# A nanobody against a KTSC domain-containing protein

A tyrosine on one of the target's helices marked this site, its ring and hydroxyl both met by the nanobody's CDR2 loop. The target was a KTSC domain-containing protein from unclassified Acidobacteriota. All structures and binding outcomes described here were computed rather than measured.

Target sequence: MTAATPAHVEYVGFRATVTRREYTLRVRQGVDAEDFTLVIPNEAFLAHRARYQDAPEICYLKLQRELAASPGTRPARLLSVTDQDLEEYRVAHAPKSPGRAKTPPSQAPPAR

Starting nanobody: EVQLVESGGGLVQAGGSLRLSCVASGIIGSDDTMAWYRQPPGNERDWVATIGPIGTLYADSVKGRFTVSRDNAKNTLYLQMNSLEPEDTATYYCWDERNKIWGQGTLVTVSS

Predicted starting complex, target first:
Amino acid sequence: MTAATPAHVEYVGFRATVTRREYTLRVRQGVDAEDFTLVIPNEAFLAHRARYQDAPEICYLKLQRELAASPGTRPARLLSVTDQDLEEYRVAHAPKSPGRAKTPPSQAPPAR
Amino acid sequence: EVQLVESGGGLVQAGGSLRLSCVASGIIGSDDTMAWYRQPPGNERDWVATIGPIGTLYADSVKGRFTVSRDNAKNTLYLQMNSLEPEDTATYYCWDERNKIWGQGTLVTVSS
């Protein structure tokens, strides 16, 4: 990260298709704005490799890593969230105790 | 080694406000990605808000009511919580992405 003033990210929303969810994050710095689309396959949610409520943060962290990996070079505007990305999120943010599935919340998708 | 200590929790009436603090006891970079999570009684830990070099992001359930910020001179992350609802009752945890550490948590109870 090289900017003196931090970029401002905005979660714009997502689009669901039959195979995947596409999350749009808008990065603003001053008057400039650039939209990134981050893709999570539907299978990742169905197989419990990701929760819908975590998806915006998963996408945020992915975008942050991509921007940091090539300072001064913009990543592609369409980015895939990989299984490695999901596993790293799960491992890092999982509680240490085994009670996480006792009262699962509703996982209804957000409004379309 | 870095440790995170949350404070500012307590009992508050619905509609009220609280400000949580998370003080780091080691060196935290001004670019560190940090987050707030919360765990309602008997439920999984849920993501609330993230702040990092590319900006801030909020869970849909808190957007417009909660504000995350940091004061790098004090090594402190804040969560300003306004318009509190009983559903906001939870133990709130601070998280640092770089060091992969959680704070001990601070309990917020919102009564109707």

Numbering runs sequentially along each chain, without an antibody scheme. In the starting model, binder T50, I54 and L57 lay against that tyrosine, target Y60, and the backbones of binder G52 and G55 hydrogen-bonded to it. The framework engaged target R51 and E57, while CDR3 reached target L61, A92 and H93. A script chose the replacements, applying each step to the best design so far.

## Step 1: L to D at position 57

This CDR2 replacement was predicted to leave the nanobody far less able to bind. Binder L57 had rested against target Y11, P56 and Y60, whereas the variant could not be placed reliably. Burying a carboxylate among those rings was probably costly.

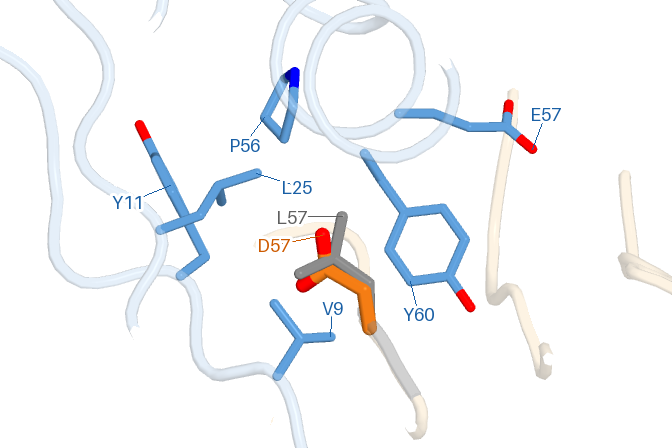
L (gray) to D (orange) at position 57, overlaid on the earlier pose beside target Y11, P56 and Y60 (blue). These views use one predicted model apiece and draw its polar contacts as dashes; some don't hold up in repeat predictions, and the text doesn't count them.

## Step 2: T to M at position 50, G to T at 52, L to Y at 57

According to the prediction, this variant bound far worse than the starting design. All three original residues had contacted target Y60, and binder T50 had also hydrogen-bonded to target E57. No dependable complex emerged, perhaps because the larger side chains together crowded the target tyrosine.

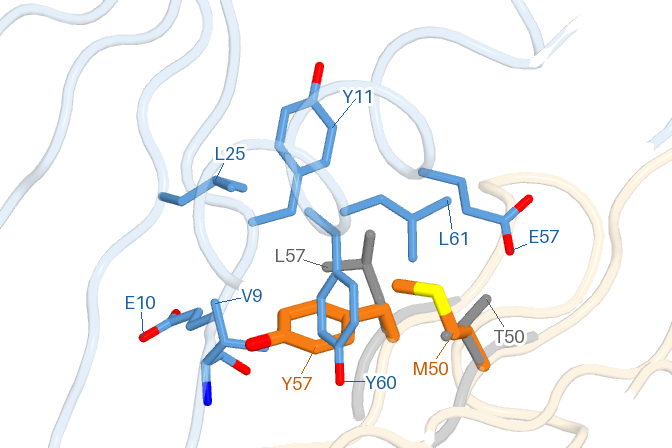
L to Y at position 57 and T to M at 50, overlaid on the earlier pose near target E57 and Y60.

## Step 3: T to R at position 50, I to L at 54, G to L at 55

Following these CDR2 replacements, the modelled complex was far less stable, and its arrangement was uncertain. Binder I54 had nestled among target Y60, L63, Q64 and L67, with its backbone bonded to target V9. The loop may have lost its close fit, although no single replacement could be blamed.

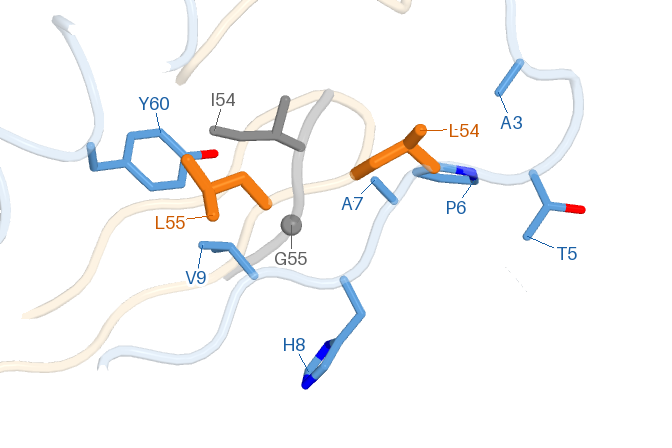
I to L at position 54 and G to L at 55, overlaid on the earlier pose near target H8, V9 and Y60.

## Step 4: A to L at position 35, I to M at 51, E to D at 97

Predicted binding was sharply down. In CDR3, E97 had lain against target L61 and hydrogen-bonded to target H93, but the shorter aspartate only grazed L61. The new CDR1 leucine pressed against target E57, possibly crowding its polar partners, while binder position 51 stayed marginal to the interface.

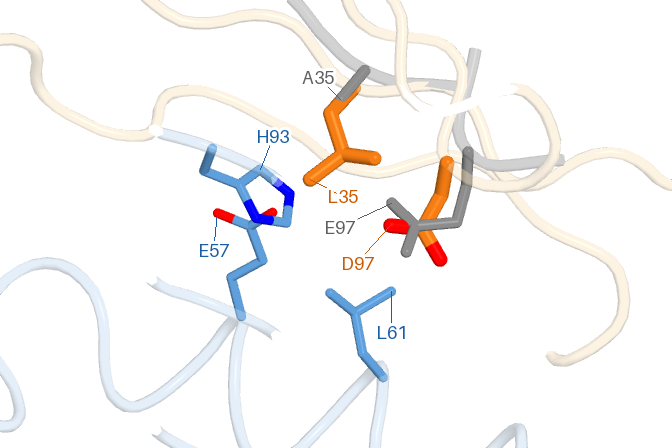
E to D at position 97 and A to L at 35, with target E57, L61 and H93.

## Step 5: T to L at position 33, I to F at 54, G to R at 55

With these replacements, affinity was expected to fall steeply, and no credible binding geometry was found. Leucine lacked the hydroxyl of CDR1 residue T33, which had hydrogen-bonded to target Q64. The other changes added bulk where CDR2 had closely approached target Y60, so any of the three could have contributed.

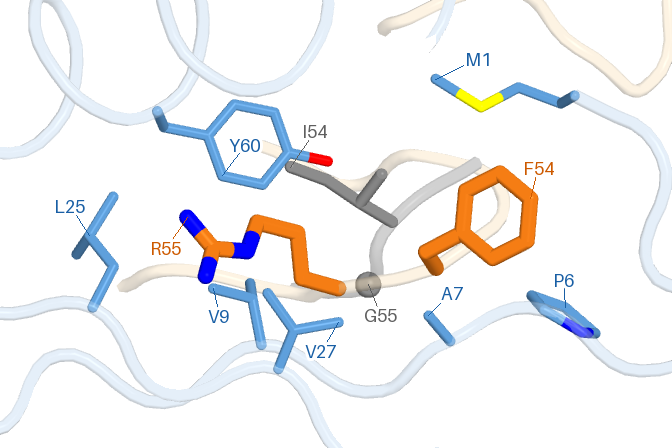
I to F at position 54 and G to R at 55, overlaid on the earlier pose near target V9, V27 and Y60.

## Step 6: T to S at position 33, I to M at 54, L to F at 57

This variant was predicted to be far less able to bind. It kept a hydroxyl at the position that had bonded to target Q64 and hydrophobic residues at those flanking target Y60, yet its placement was unresolved. Side-chain shape apparently mattered as well as chemical class.

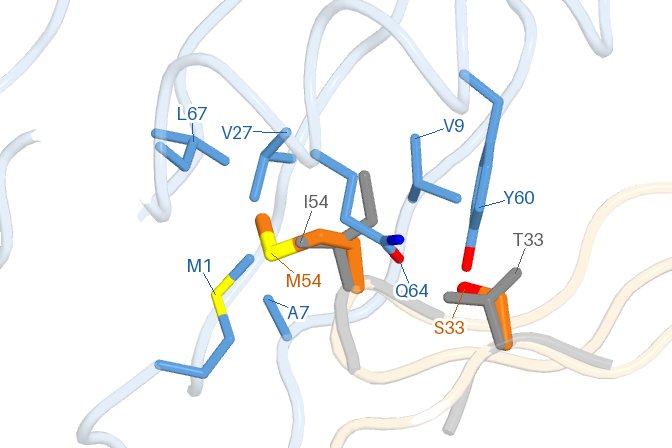
I to M at position 54 and T to S at 33, overlaid on the earlier pose near target Y60, Q64 and L67.

## Step 7: E to Y at position 97

According to the prediction, the tyrosine variant bound better than the start, and it became the best design so far. Binder Y97 retained contact with target L61 and exchanged the hydrogen bond to target H93 for one to target E57, against which it and binder T50 now also packed.

Replacing an acid with a neutral hydrogen-bond donor probably suited the neighbourhood of that target glutamate. The gain came even though binder W95 lost its hold on target H93, as did binder K100 on target A92.

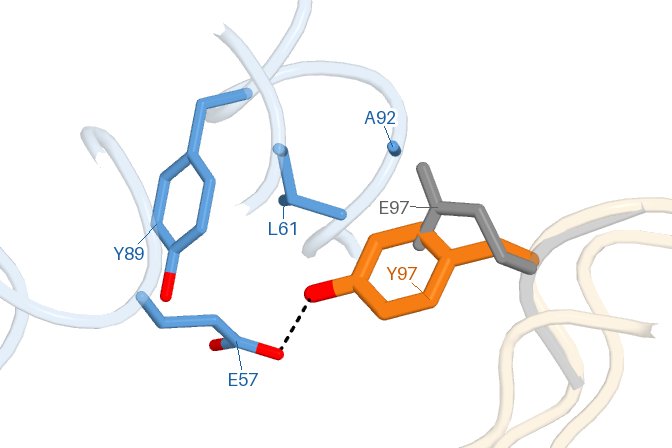
E to Y at position 97, with the old binder overlaid on the new pose beside target E57, L61 and Y89.

## Step 8: L to M at position 57

Following this replacement, the modelled complex was about equally stable, so leucine stayed. Methionine preserved the contacts with target V9, Y11, P56 and Y60 and extended to E10 and L25. Binder T56 gained a backbone hydrogen bond to target V9 and binder W95 regained target H93, but binder T50 stopped packing against target E57. Broader contact brought no clear benefit.

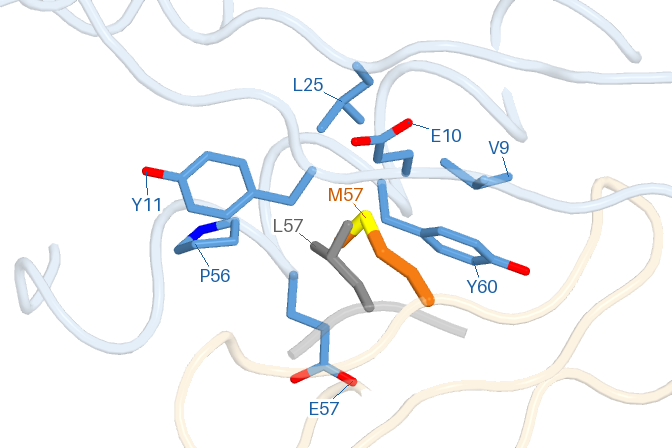
L to M at position 57, among target V9, E10, Y11, L25 and Y60.

## Step 9: Y to S at position 97

Predicted binding was down with serine, and tyrosine was retained. Serine made no lasting contact, its hydroxyl presumably too close to the backbone to reach target E57. Renewed interactions of binder W95 with target A92 and H93 did not compensate.

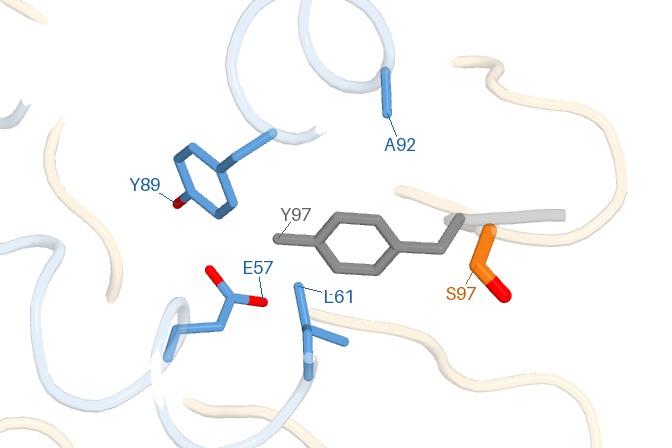
Y to S at position 97, with target E57 and L61.

## Step 10: G to Q at position 52, G to A at 55, T to I at 56

Affinity was expected to drop greatly with this CDR2 combination, which gave no trustworthy complex. Both binder glycines had offered backbone hydrogen bonds to target Y60, while T56 had merely brushed target V9. Glycine permits tight turns and close approaches, and added side chains may have prevented either.

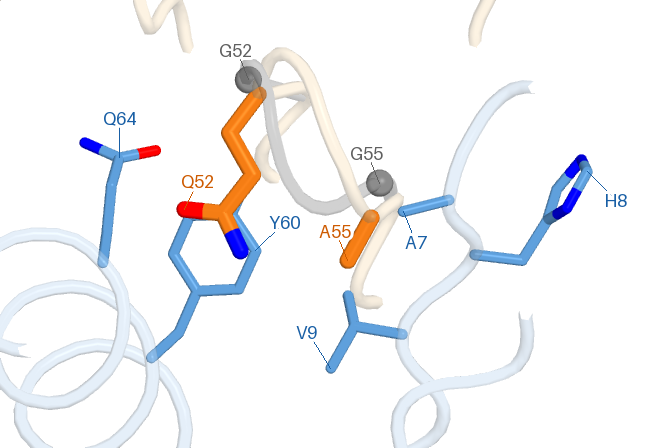
G to Q at position 52 and G to A at 55, overlaid on the earlier pose near target V9, Y60 and Q64.

## Step 11: I to W at position 54

Tryptophan alone was predicted to leave the nanobody far less able to bind. Isoleucine had fitted among target V9, Y60, L63, Q64 and L67, between strand and helix. The indole was probably too large for that space, though the variant's position was too uncertain to show it.

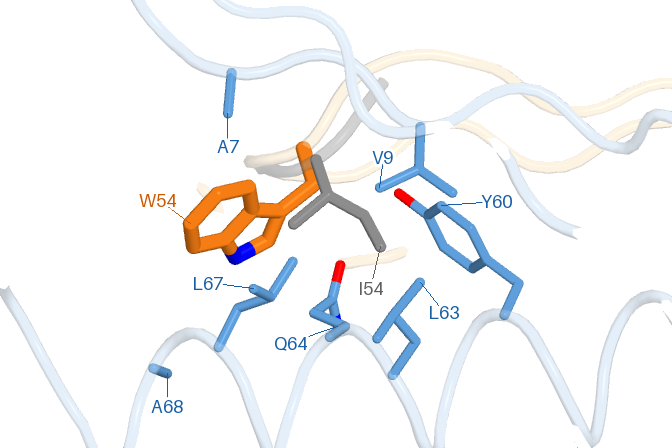
I to W at position 54, with target V9, Y60, L63, Q64 and L67.

## Step 12: I to W at position 51, L to F at 57, Y to R at 97

By the prediction, this variant bound far worse than the best design so far and had no well-defined placement. It enlarged peripheral binder residue 51, reshaped the side chain facing target Y11 and P56, and removed the tyrosine bonded to target E57. Those effects could not be separated.

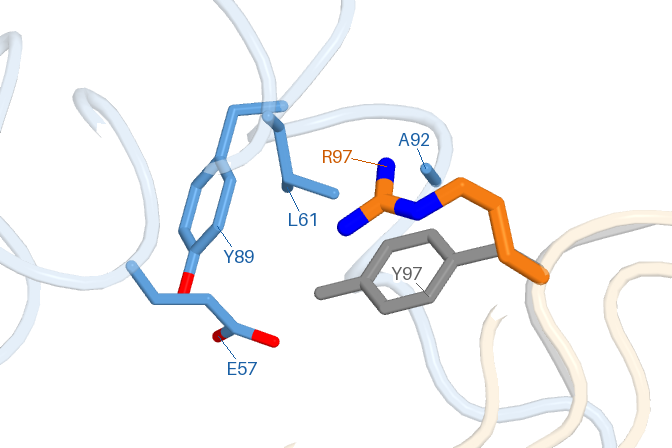
Y to R at position 97, overlaid on the earlier pose near target E57 and L61.

## Step 13: I to N at position 51, P to F at 53, T to D at 56

After these replacements, the computed complex was far less stable, with no reliable geometry. Binder P53 had leaned on target Q64, but I51 and T56 had hardly met the target. These sparse contacts explained little, and a disturbed CDR2 conformation was one possibility.

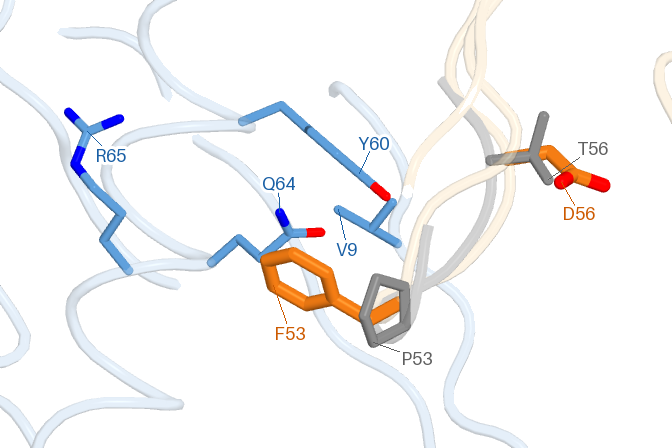
P to F at position 53 and T to D at 56, overlaid on the earlier pose near target V9, Y60 and Q64.

## Step 14: W to L at position 95

Predicted binding was up, and this CDR3 leucine was carried forward alongside Y97. Tryptophan had rested on target A92, whereas leucine settled against target H93, and framework Y37 gained packing against target E57. The smaller hydrophobic residue may have let its neighbours seat more closely.

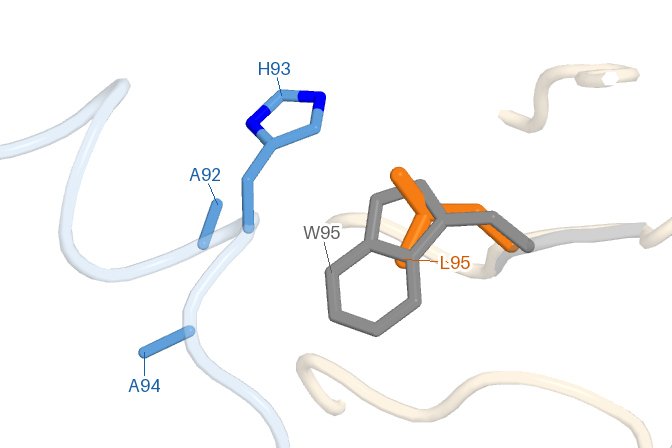
W to L at position 95, beside target A92, H93 and A94.

## Step 15: S to R at position 30, T to Y at 56, L to K at 95

Affinity was expected to decrease, and the set was dropped. CDR1 position 30 remained without steady contact, and binder Y56 only skimmed target H8, V9 and Y60. Lysine traded leucine's contact with target H93 for packing on target A92 and a hydrogen bond to its backbone, possibly an unfavorable exchange, though it was not tested alone.

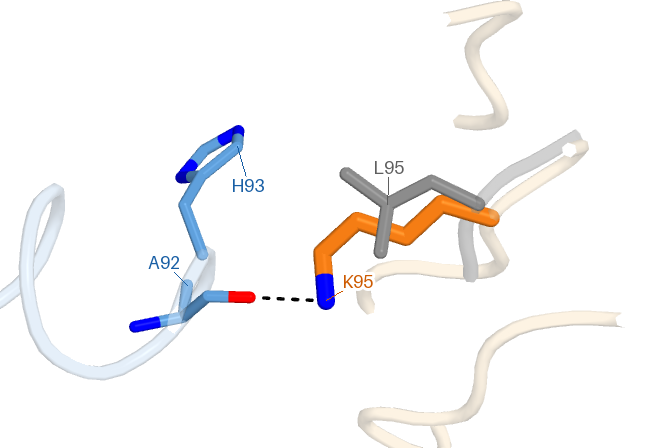
L to K at position 95, beside target A92 and H93.

## Step 16: G to A at position 52, G to A at 55, L to M at 95

The resulting nanobody was predicted to be far less able to bind. The glycines' backbone hydrogen bonds to target Y60 disappeared, although binder A55 lay against target V9 and Y60. The nanobody shifted, separating its P53 and I54 from target Q64 and its L57 from target P56.

Even methyl groups seemed too much for this turn. However, binder M95 scarcely reached target A92 and H93 and may have shared responsibility.

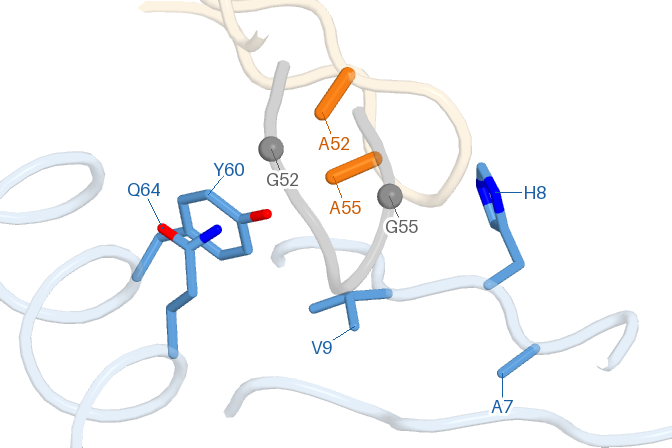
G to A at positions 52 and 55, with target V9, Y60 and Q64.

## Step 17: Y to G at position 97

According to the prediction, the glycine variant bound worse than the best design so far. By now, binder Y97 hydrogen-bonded to target E57 and H93 and lay against both, as well as L61 and A92. Glycine left only a faint touch on target A92, supporting the inference from serine that this position needed reach.

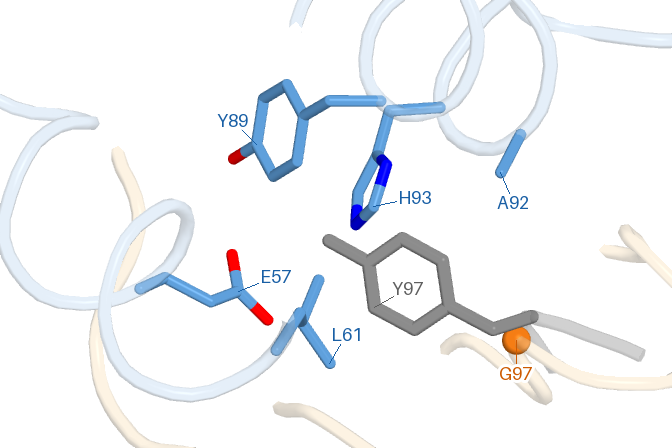
Y to G at position 97, with target E57, L61, A92 and H93.

## Step 18: P to A at position 53, L to M at 57, N to S at 99

Following these replacements, the modelled complex was more stable, and all three were kept. Binder A53 made a backbone hydrogen bond to target Q64 where proline, which has no amide hydrogen, had only packed. Binder M57 added target L25, and the backbone bond between binder T56 and target V9 reappeared.

In CDR3, S99 gave up asparagine's glancing touch on target K96, and L95 lost its packing on target H93, while framework W102 gained a hydrogen bond to the backbone of target A92. Methionine alone had been neutral in an earlier background, so the gain could not be assigned to one replacement.

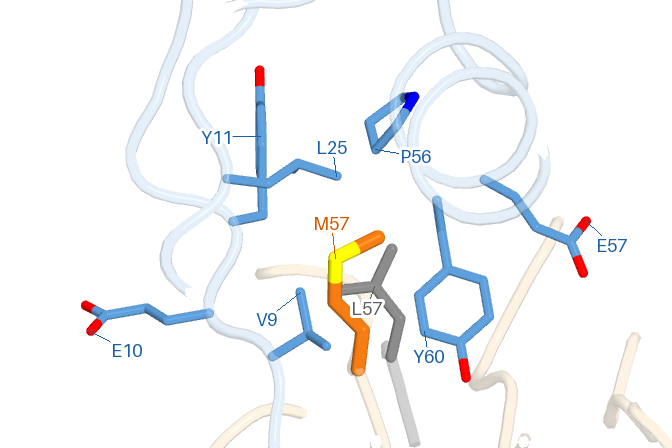
L to M at position 57, with target V9, Y11, L25, P56 and Y60.

## Step 19: I to S at position 54

With serine here, affinity was expected to decrease greatly, so isoleucine stayed. Serine still touched target Y60 and Q64 and made a backbone hydrogen bond to the latter, but lost target V9, L63 and L67. The new bond apparently could not replace that hydrophobic burial.

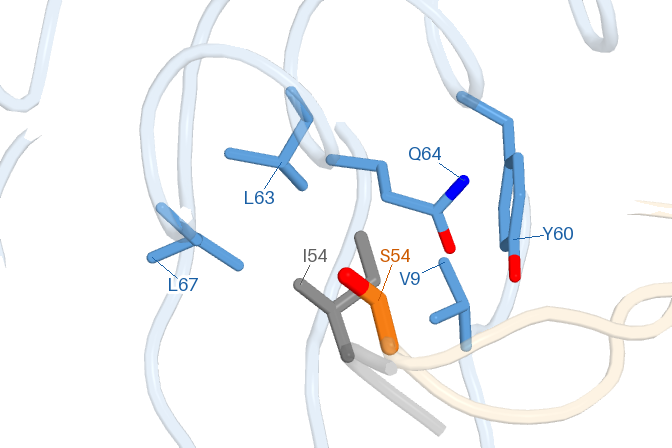
I to S at position 54, among target V9, Y60, L63, Q64 and L67.

## The resulting design and the target's preferences

The best design overall came from step 18 and was predicted to bind far better than the start, with a confidently modelled interface. It carried P to A at position 53, L to M at 57, W to L at 95, E to Y at 97 and N to S at 99.

Final nanobody: EVQLVESGGGLVQAGGSLRLSCVASGIIGSDDTMAWYRQPPGNERDWVATIGAIGTMYADSVKGRFTVSRDNAKNTLYLQMNSLEPEDTATYYCLDYRSKIWGQGTLVTVSS

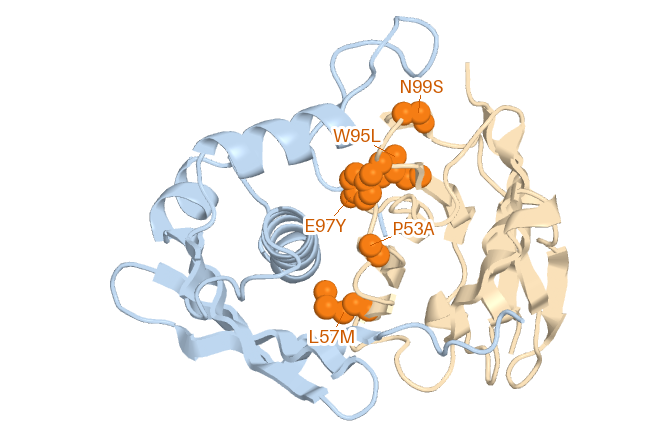
The whole final complex, with the target pale blue, the binder pale orange and side chains differing from the start as orange spheres.

The predictions favored a compact CDR2 around target Y60. That meant isoleucine at binder position 54, leucine or methionine at 57, and glycines at 52 and 55, although the glycines were changed only in combinations. Alanine at binder position 53 allowed a backbone bond to target Q64.

In CDR3, they favored tyrosine at 97, spanning target E57 and H93, with leucine preferred over tryptophan at 95. Polar support came from binder T33 at target Q64, binder Y37 and T50 at target E57, and binder E44 and R45 at target R51, none of which was tested individually.

The clearest things to avoid, by these predictions, were a very large or small polar residue at binder position 54, an acid at 57 and a short residue at 97. Every combination that put an aromatic ring at 57, or any side chain at 52 or 55, was also predicted to bind far worse.